# Engineering a nanobody against a Pseudomonas cupin domain

The target is a cupin domain-containing protein from Pseudomonas. Its binding site is a continuous stretch of strand, loop and short helix near the start of the chain, offering small alanines, glycines and exposed backbone. The binder is a 124-residue nanobody. Every structure and binding outcome described here is computed, not measured.

Target sequence: MSGLTFFKLSDPGIGETGAPAADRLVEGAPTWTTWQLDQQSDRNVATGIWEVTPGAYRSVKGTTWEYCHILSGVSELIEDGQLPRRIQAGDSFVMKPGFTGVWKVLETTRKVWVTVEQQE

Starting nanobody: QVQLQESGGGLVQAGGSLRLSCATSTHDSSIFALAWFRQAPGKEREFVAVLNWVLGSTDYANSVKNRFTISRDNAKNTVYLQMNSLKPEDTAVYYCAAFVEGDREKYGYATVNWGQGTQVTVSS

A model of the two together, with the target as the first chain:
């Protein structure tokens, strides 16, 4: 078993498509594709690529810690009670457990992500 | 599995009107929104309009605002797209998409079920 997993950022293969649930949809009809490229289930860690089309939805992290690096596109993050924060290619940020806000997609946005689930 | 059937496409002169229909196979309480998308040759599929049943809201792409209207006939499980003042730029295959509540294990997640598409051609 190799100790390395490589991401092909421009051609990540077949992903899993989805959309925001009813109580999460804010504007338009955003749809996304998720590529989970590596996972360490016994450590609650996963990583991959995600891409979303224009629209807006509520982002709720719950117990998830998520690091994001934006590969392309333009979005705004609007934490509840805060002013919008623009994010675009080259930006990195963390959405901490308990985060709630709106992700507004202005131009189709693709990111590399790492999630850690905080359990127990 | 939700089945969607688009109808109402066709050939129309610029300035004319068409009404597209998207019928679901049965009443399905897990559907919470229906949207129209379109795809012109050589272009990526783009959002046109959405009706969210839970929020009671509609939204439109800027390019079709004030010309297109999305509406629902609850009695017929049908969503319509009334397209007025059509332009050659509106020529595309129009797709209906249903947003369906997904697996409870993926909170915040819905699935998208696509129709087969209906061709709209606007000639000058």
């Amino acid at each position: 078993m190799s100790g390395l997993t490589f991401f092909k950022l421009s051609d990540p293969g077949i992903g899993e498509t989805g959309a925001p649930a009813a109580d999460r949809l804010v504007e338009g009809a955003p749809t996304w594709t998720t590529w989970q490229l590596d996972q360490q289930s016994d450590r609650n860690v996963a990583t991959g690529i995600w891409e979303v089309t224009p629209g807006a939805y509520r982002s709720v992290k719950g117990t998830t810690w998520e690091y994001c690096h934006i590969l392309s596109g333009v979005s705004e993050l609007i934490e509840d009670g805060q002013l919008p924060r623009r994010i675009q290619a080259g930006d990195s940020f963390v959405m901490k457990p308990g985060f709630t806000g709106v992700w507004k997609v202005l131009e189709t946005t693709r990111k590399v992500w790492v999630t850690v689930e905080q359990q127990e | 599995q939700v089945q969607l059937q688009e109808s109402g496409g066709g050939l129309v002169q610029a300035g004319g009107s068409l009404r597209l229909s998207c019928a679901t196979s049965t009443h399905d309480s897990s559907i919470f929104a229906l949207a129209w998308f379109r795809q012109a040759p050589g272009k990526e599929r783009e959002f046109v309009a959405v009706l969210n049943w839970v929020l009671g809201s509609t939204d439109y792409a800027n390019s079709v605002k004030n010309r297109f209207t999305i509406s629902r006939d609850n009695a017929k499980n049908t969503v319509y797209l009334q397209m007025n003042s059509l332009k050659p730029e509106d020529t595309a295959v129009y797709y209906c998409a249903a947003f369906v509540e997904g697996d409870r294990e993926k909170y915040g997640y819905a699935t998208v079920n696509w129709g087969q598409g209906t061709q709209v051609t606007v000639s000058s």

Residues are numbered sequentially along each chain, without an antibody numbering scheme. All substitutions are in the binder, and each mutant is built from and compared with the working design, the best so far. At the start, the binder's CDR3 loop lies along target Ala19 to Ala22, while CDR2 and framework residues cover target Gly28 and Ala29.

## Mutant 1

The substitutions are Asp59Met, Gly108Thr and Ala110Leu. Asp59 hydrogen-bonds to the backbone of target Gly28, close to the like charge of target Glu27. Gly108 and Ala110 form backbone hydrogen bonds with target Ala21 and Ala19, respectively.

These changes leave the binder's predicted hold far looser, with no reliable binding position. Methionine removes a possible repulsion but cannot replace the carboxylate's bond, and the larger CDR3 residues may crowd the paired backbones.

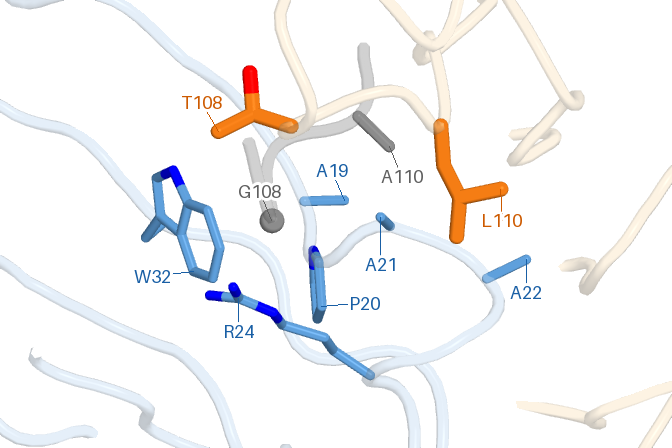
Ala110Leu and Gly108Thr near target Ala19, Ala21 and Arg24, with old side chains gray, new ones orange and target residues blue. These views use one predicted model apiece and draw its polar contacts as dashes; a bond that most other predictions lack is treated as absent in the text.

## Mutant 2

This mutant combines Phe32Tyr, Val50Asn and Ala110Pro. Phe32 rests on target Ala21 and Ala22, Val50 covers target Gly28 and Ala29, and Ala110 bonds to the target backbone.

Incorporating them is predicted to reduce affinity sharply, and the complex cannot be modelled with confidence. Proline has no amide hydrogen to donate, and asparagine brings polarity to a nonpolar contact. Either could contribute.

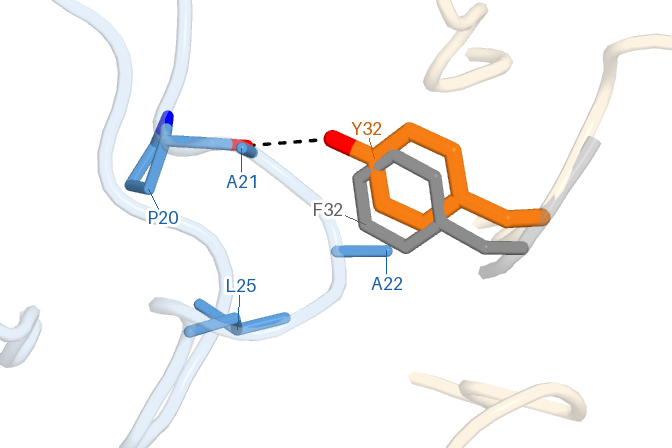
Phe32Tyr beside target Pro20, Ala21, Ala22 and Leu25.

## Mutant 3

Asp59Lys reverses the charge near target Glu27. Phe99Trp enlarges a ring lying on target Ala19, Ala29 and Thr31, and Tyr109Phe removes the hydroxyl from a ring against target Trp32.

Predicted engagement fades greatly, and no dependable arrangement emerges. Any attraction between lysine and glutamate seems insufficient to offset the other changes, which include losing the carboxylate that bonds to target Gly28.

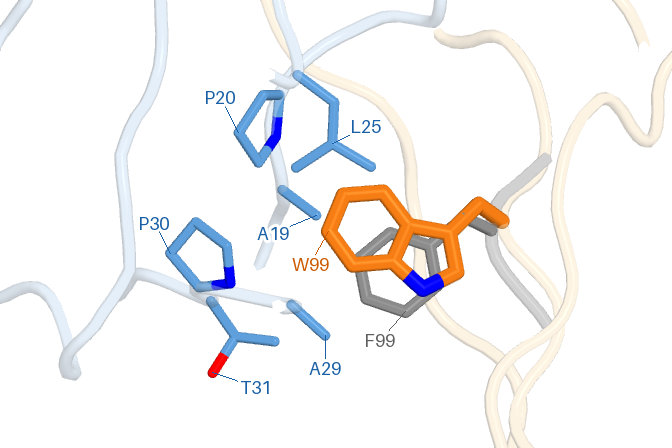
Phe99Trp among target Ala19, Ala29, Pro30 and Thr31.

## Mutant 4

Gly108Ser, Tyr109Glu and Ala110Phe alter consecutive CDR3 residues. The outer two pair with the target backbone, and the middle one contacts target Trp32.

With the binder so modified, computed affinity falls steeply and its placement becomes uncertain. Glutamate is probably a poor replacement for a ring against tryptophan, although both neighbours also grow.

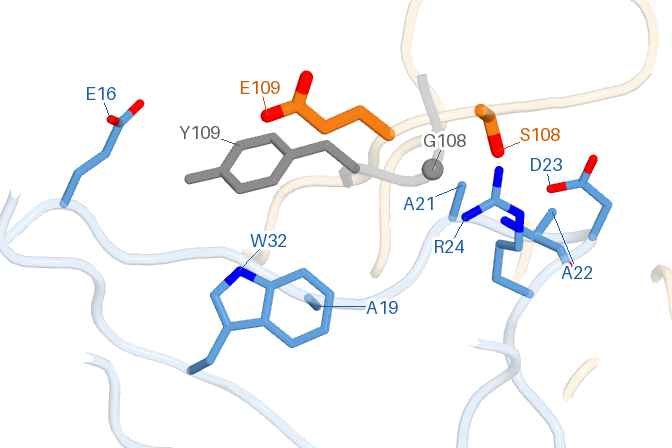
Tyr109Glu and Gly108Ser, laid onto the earlier design's pose, near target Glu16, Ala21 and Trp32.

## Mutant 5

Phe32Ser shrinks the residue covering target Ala21 and Ala22. Ala35Tyr enlarges one that just grazes target Ala29, and Ala110Pro alters the backbone partner of target Ala19.

In the model, this mutant seems to bind far less strongly than the working design, without a trustworthy orientation. Lost packing, crowding and disturbed backbone bonding are all plausible causes.

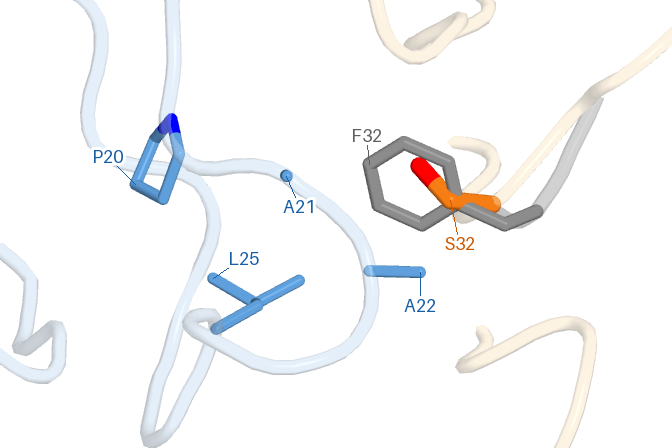
Phe32Ser, laid onto the earlier design's pose, near target Ala21, Ala22 and Leu25.

## Mutant 6

Glu101Val replaces a residue hydrogen-bonded to the backbone of target Ala22, while Ala110Tyr puts a ring on the residue paired with target Ala19.

The pair leaves the modelled hold much looser, with no convincing fit. Valine's side chain cannot hydrogen-bond, and tyrosine may be too bulky where the two backbones meet.

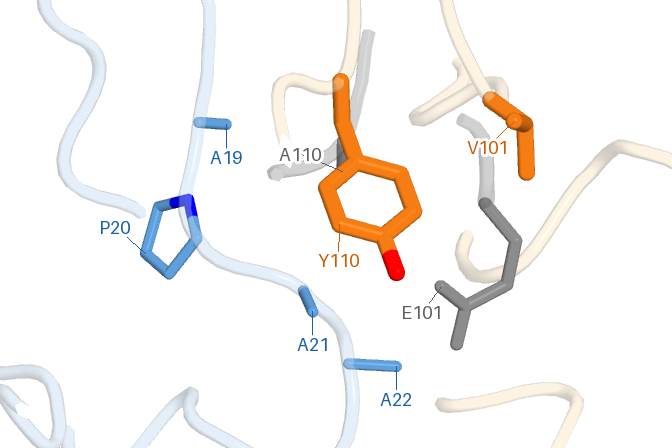
Ala110Tyr and Glu101Val beside target Ala19 to Ala22.

## Mutant 7

Gly108His, Tyr109Ser and Ala110Val again change the segment that pairs with target Ala21 and Ala19 and touches target Trp32.

Incorporating them is expected to reduce affinity greatly. Yet both backbone pairings survive, His108 touches and hydrogen-bonds to target Arg24, and Val110 packs against target Ala19 and Ala21. Ser109 only skims target Gly18, Ala19 and Trp32. Losing the aromatic contact may outweigh the gains, so added contacts alone do not ensure a better design.

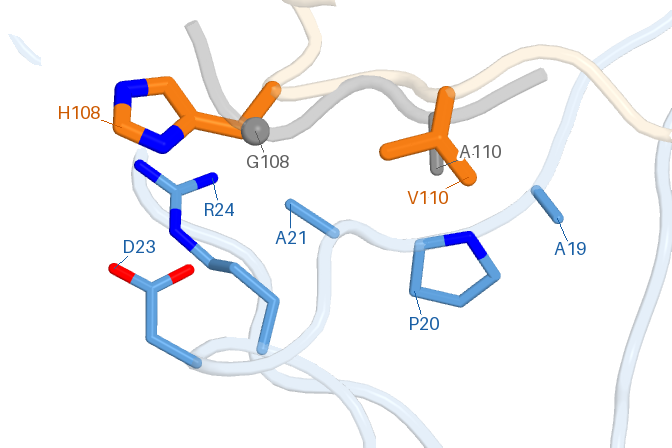
Gly108His and Ala110Val near target Ala19, Ala21 and Arg24.

## Mutant 8

Phe32Ala removes the ring over target Ala21 and Ala22, and Val50Thr adds a hydroxyl beside target Gly28 and Ala29. Gly108Tyr enlarges the backbone partner of target Ala21.

Computed engagement fades markedly, leaving no credible binding geometry. Weakening both nonpolar patches is a likely cost, though a contribution from Tyr108 cannot be excluded.

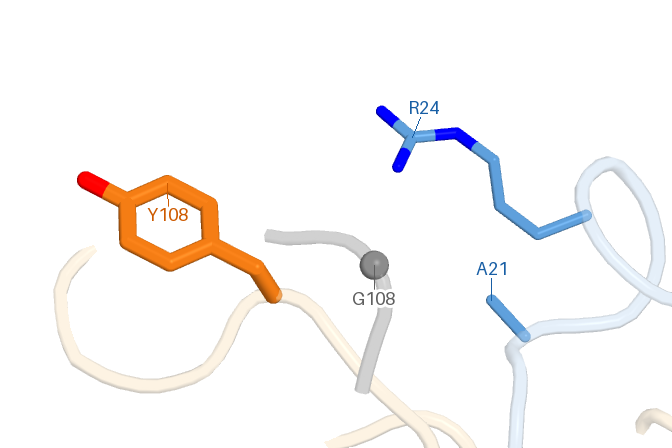
Gly108Tyr near target Ala21 and Arg24.

## Mutant 9

Phe32Tyr and Phe99Trp enlarge the rings over target Ala21 and Ala22 and over target Ala19, Ala29 and Thr31. Leu55Ile reshapes a residue in slight contact with target Leu25.

Through these substitutions, predicted affinity falls, though less steeply than in earlier mutants. Both rings keep their partners, Tyr32 bonds to the backbone of target Pro20, and Ile55 reaches target Val26. However, the binder's Tyr109 loses its packing against target Trp32, as position 109 does in mutant 7. The larger rings may shift CDR3.

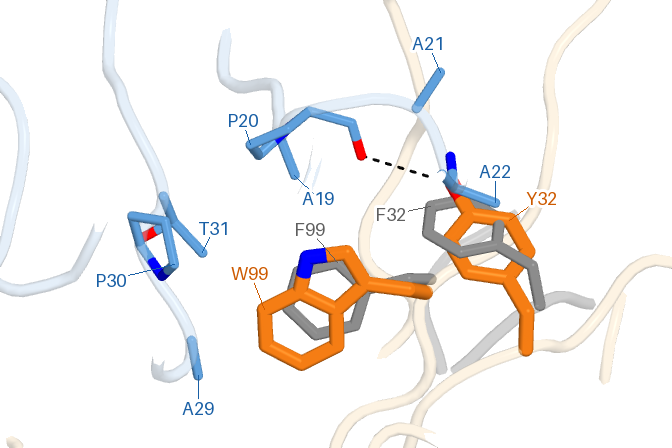
Phe99Trp and Phe32Tyr near target Ala19, Pro20, Ala21 and Ala29.

## Mutant 10

Ala35Gln lengthens a residue at the edge of target Ala29, and Asp59Glu lengthens the acid bonded to target Gly28. Ala110Pro again changes the partner of target Ala19.

This mutant appears to bind much less strongly in the prediction, and its position is unresolved. Proline at 110 has now accompanied several large losses, consistent with a need for backbone bonding, but it always comes with other substitutions.

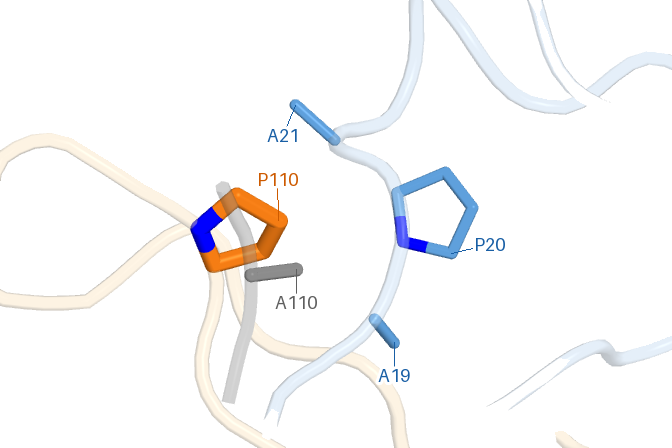
Ala110Pro, laid onto the earlier design's pose, beside target Ala19, Pro20 and Ala21.

## Mutant 11

Ser29Pro changes a CDR1 residue with no lasting target contact. Phe99Tyr adds a hydroxyl to the ring on target Ala19, Ala29 and Thr31, and Glu101Asn replaces the acid bonded to target Ala22.

Together they leave the predicted hold tighter, and this mutant becomes the working design. Tyr99 keeps the packing and adds a hydrogen bond to the backbone of target Ala29. Asn101 preserves the bond to target Ala22 without a charge, while Pro29 stays clear of the target. The new bond is an attractive explanation, but the three effects cannot be separated.

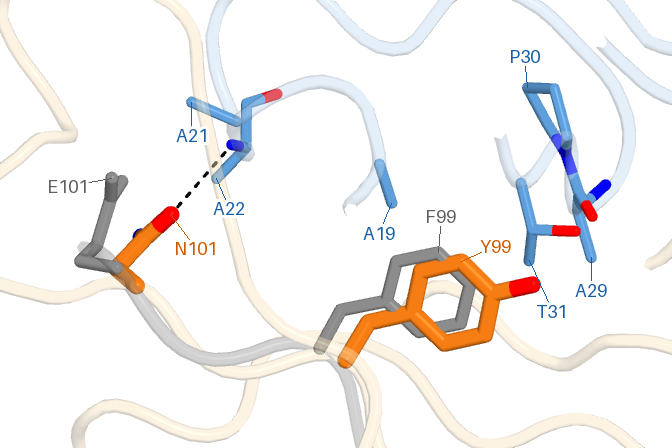
Phe99Tyr and Glu101Asn near target Ala19, Ala22, Ala29 and Thr31.

## Mutant 12

Asn52Ser shortens a residue that brushes target Leu25, and Leu55Phe enlarges one now resting on target Val26. Tyr99Trp replaces the ring that bonds to target Ala29.

Incorporating these is predicted to cut affinity severely, and no reliable complex results. Tryptophan lacks the hydroxyl and may fit less well, in keeping with mutants 3 and 9, although the CDR2 changes could also matter.

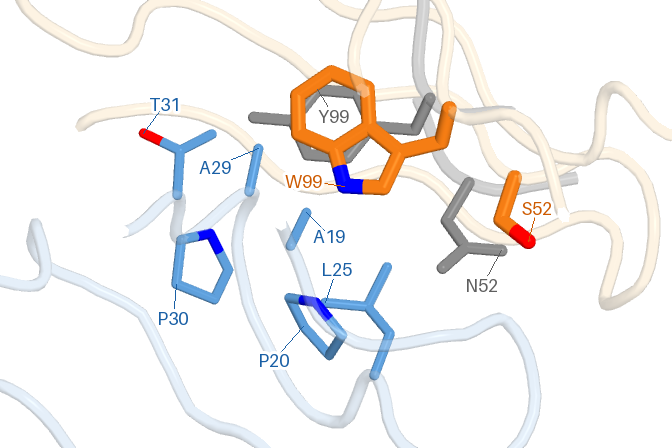
Tyr99Trp and Asn52Ser near target Ala19, Leu25, Ala29 and Thr31.

## Mutant 13

Tyr99Arg exchanges the ring over target Ala19, Ala29 and Thr31 for a flexible cation. Tyr107Phe alters a marginal contact with target Arg24, and Gly108Ser changes the partner of target Ala21.

Modelled engagement fades drastically, with the binder's location left in doubt. Arginine probably suits this uncharged patch poorly, and serine may restrict a backbone shape that glycine adopts easily.

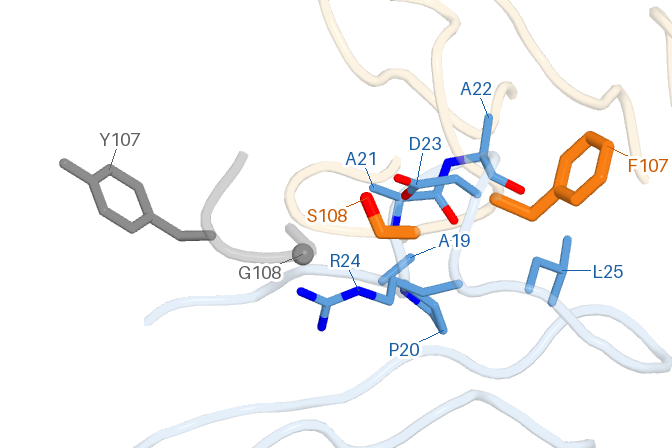
Gly108Ser and Tyr107Phe, laid onto the earlier design's pose, near target Ala21 and Arg24.

## Mutant 14

Trp53Leu and Leu55Val shrink two CDR2 residues. Trp53 has no persistent target contact, whereas Leu55 lies against target Val26.

With this modification, computed affinity rises, and both substitutions join the working design. Neither new residue touches the target consistently, and the binder's Asp59 loses its packing against target Gly28. The contacts do not explain the gain.

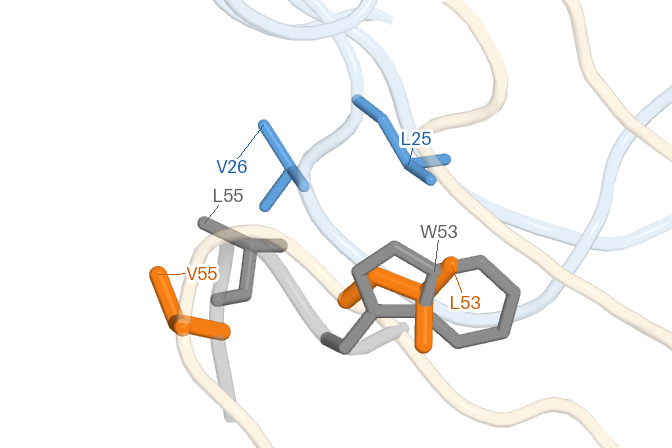
Leu55Val and Trp53Leu near target Leu25 and Val26.

## Mutant 15

Phe32Leu replaces the ring on target Ala21 and Ala22 with a branched chain, and Ala110His enlarges the backbone partner of target Ala19.

This mutant seems, by prediction, to bind far less strongly than the working design, and cannot be placed with confidence. Leucine may cover the alanines less well than a flat ring, or histidine may fit poorly beside the paired backbones.

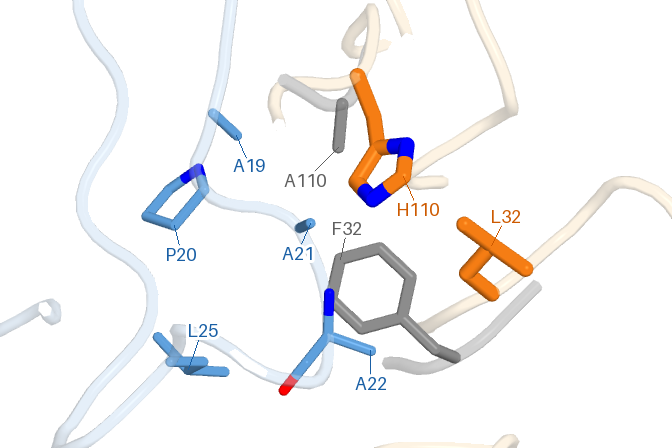
Ala110His and Phe32Leu near target Ala19, Ala21, Ala22 and Leu25.

## Mutant 16

Gly56Asp and Ser57Arg add charges at CDR2 positions without stable target contacts. Tyr107Pro replaces a CDR3 residue that grazes target Arg24.

The substitutions leave the expected hold tighter and are carried forward. Asp56 makes no steady contact, Arg57 lightly touches target Val26 and Glu27, and Pro107 still grazes target Arg24. Elsewhere in the binder, Asp59 regains its packing on target Gly28, and Lys106 forms a salt bridge with target Glu16. Proline may orient the neighbouring lysine, and arginine may complement the nearby acid, but neither is tested alone.

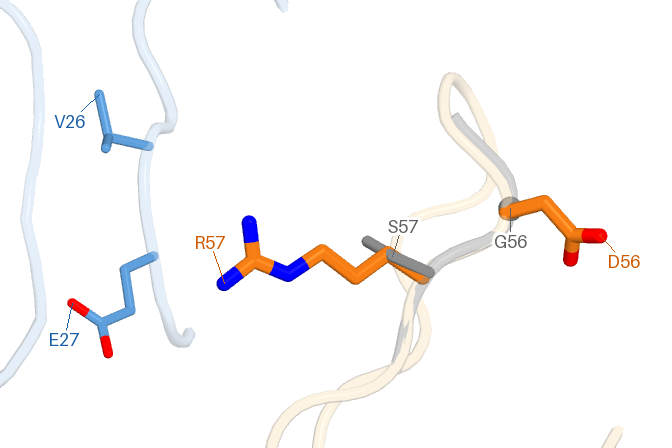
Ser57Arg and Gly56Asp near target Val26 and Glu27.

## Mutant 17

Ser30Asn in CDR1 and Asp103Gly in CDR3 change residues that have no regular contact with the target.

Incorporating them is not predicted to alter affinity appreciably, and the working design is retained. Neither new residue engages the target, which probably accounts for the similar result.

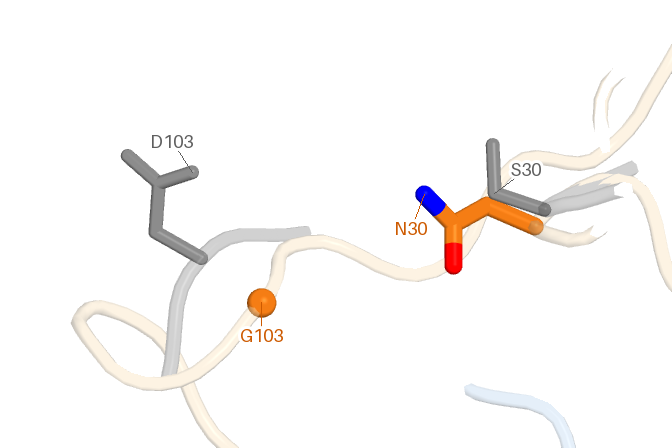
Ser30Asn and Asp103Gly, with no target residue close enough to be drawn.

## The final design

The best design is mutant 16, which carries Ser29Pro, Trp53Leu, Leu55Val, Gly56Asp, Ser57Arg, Phe99Tyr, Glu101Asn and Tyr107Pro. Its interface is modelled with confidence, and it is predicted to bind far better than the starting nanobody.

Final sequence: QVQLQESGGGLVQAGGSLRLSCATSTHDPSIFALAWFRQAPGKEREFVAVLNLVVDRTDYANSVKNRFTISRDNAKNTVYLQMNSLKPEDTAVYYCAAYVNGDREKPGYATVNWGQGTQVTVSS

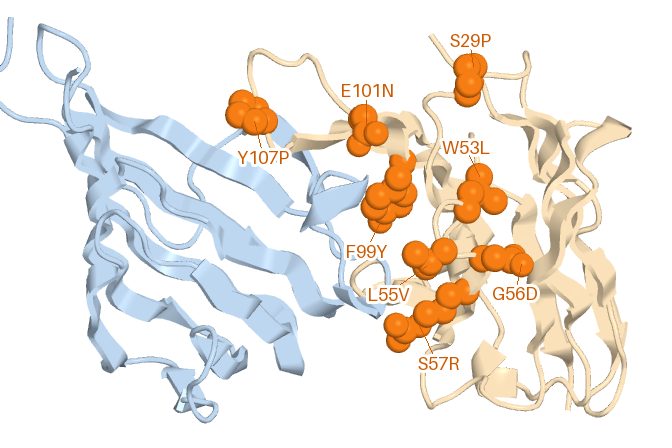
The whole final complex, with the target pale blue, the binder pale orange and side chains that differ from the start as orange spheres.

## What the target wants from a binder

The predictions favor close backbone pairing surrounded by nonpolar packing. Small binder residues, Gly108 and Ala110, pair with target Ala21 and Ala19, while aromatic Tyr109 rests on target Trp32. The binder's Phe32 covers target Ala21, Ala22 and Leu25, and its Phe37, Phe47 and Val50 gather around target Ala29.

The favored polar side chains mostly address the target's backbone. Binder Tyr99 both packs against and bonds to target Ala29, Asn101 bonds to target Ala22, and Asp59 bonds to target Gly28. Binder Lys106 adds a salt bridge to target Glu16.

The predictions argue against larger residues at binder positions 108 and 110, proline at 110, tryptophan or arginine at 99, polar residues at 50, and replacing Phe32, Asp59 or Tyr109. Because substitutions are always combined, these warnings remain inferences. The predicted gains come from designs that preserve the central contacts, with modest polar refinements at 99 and 101 and changes in the surrounding loops.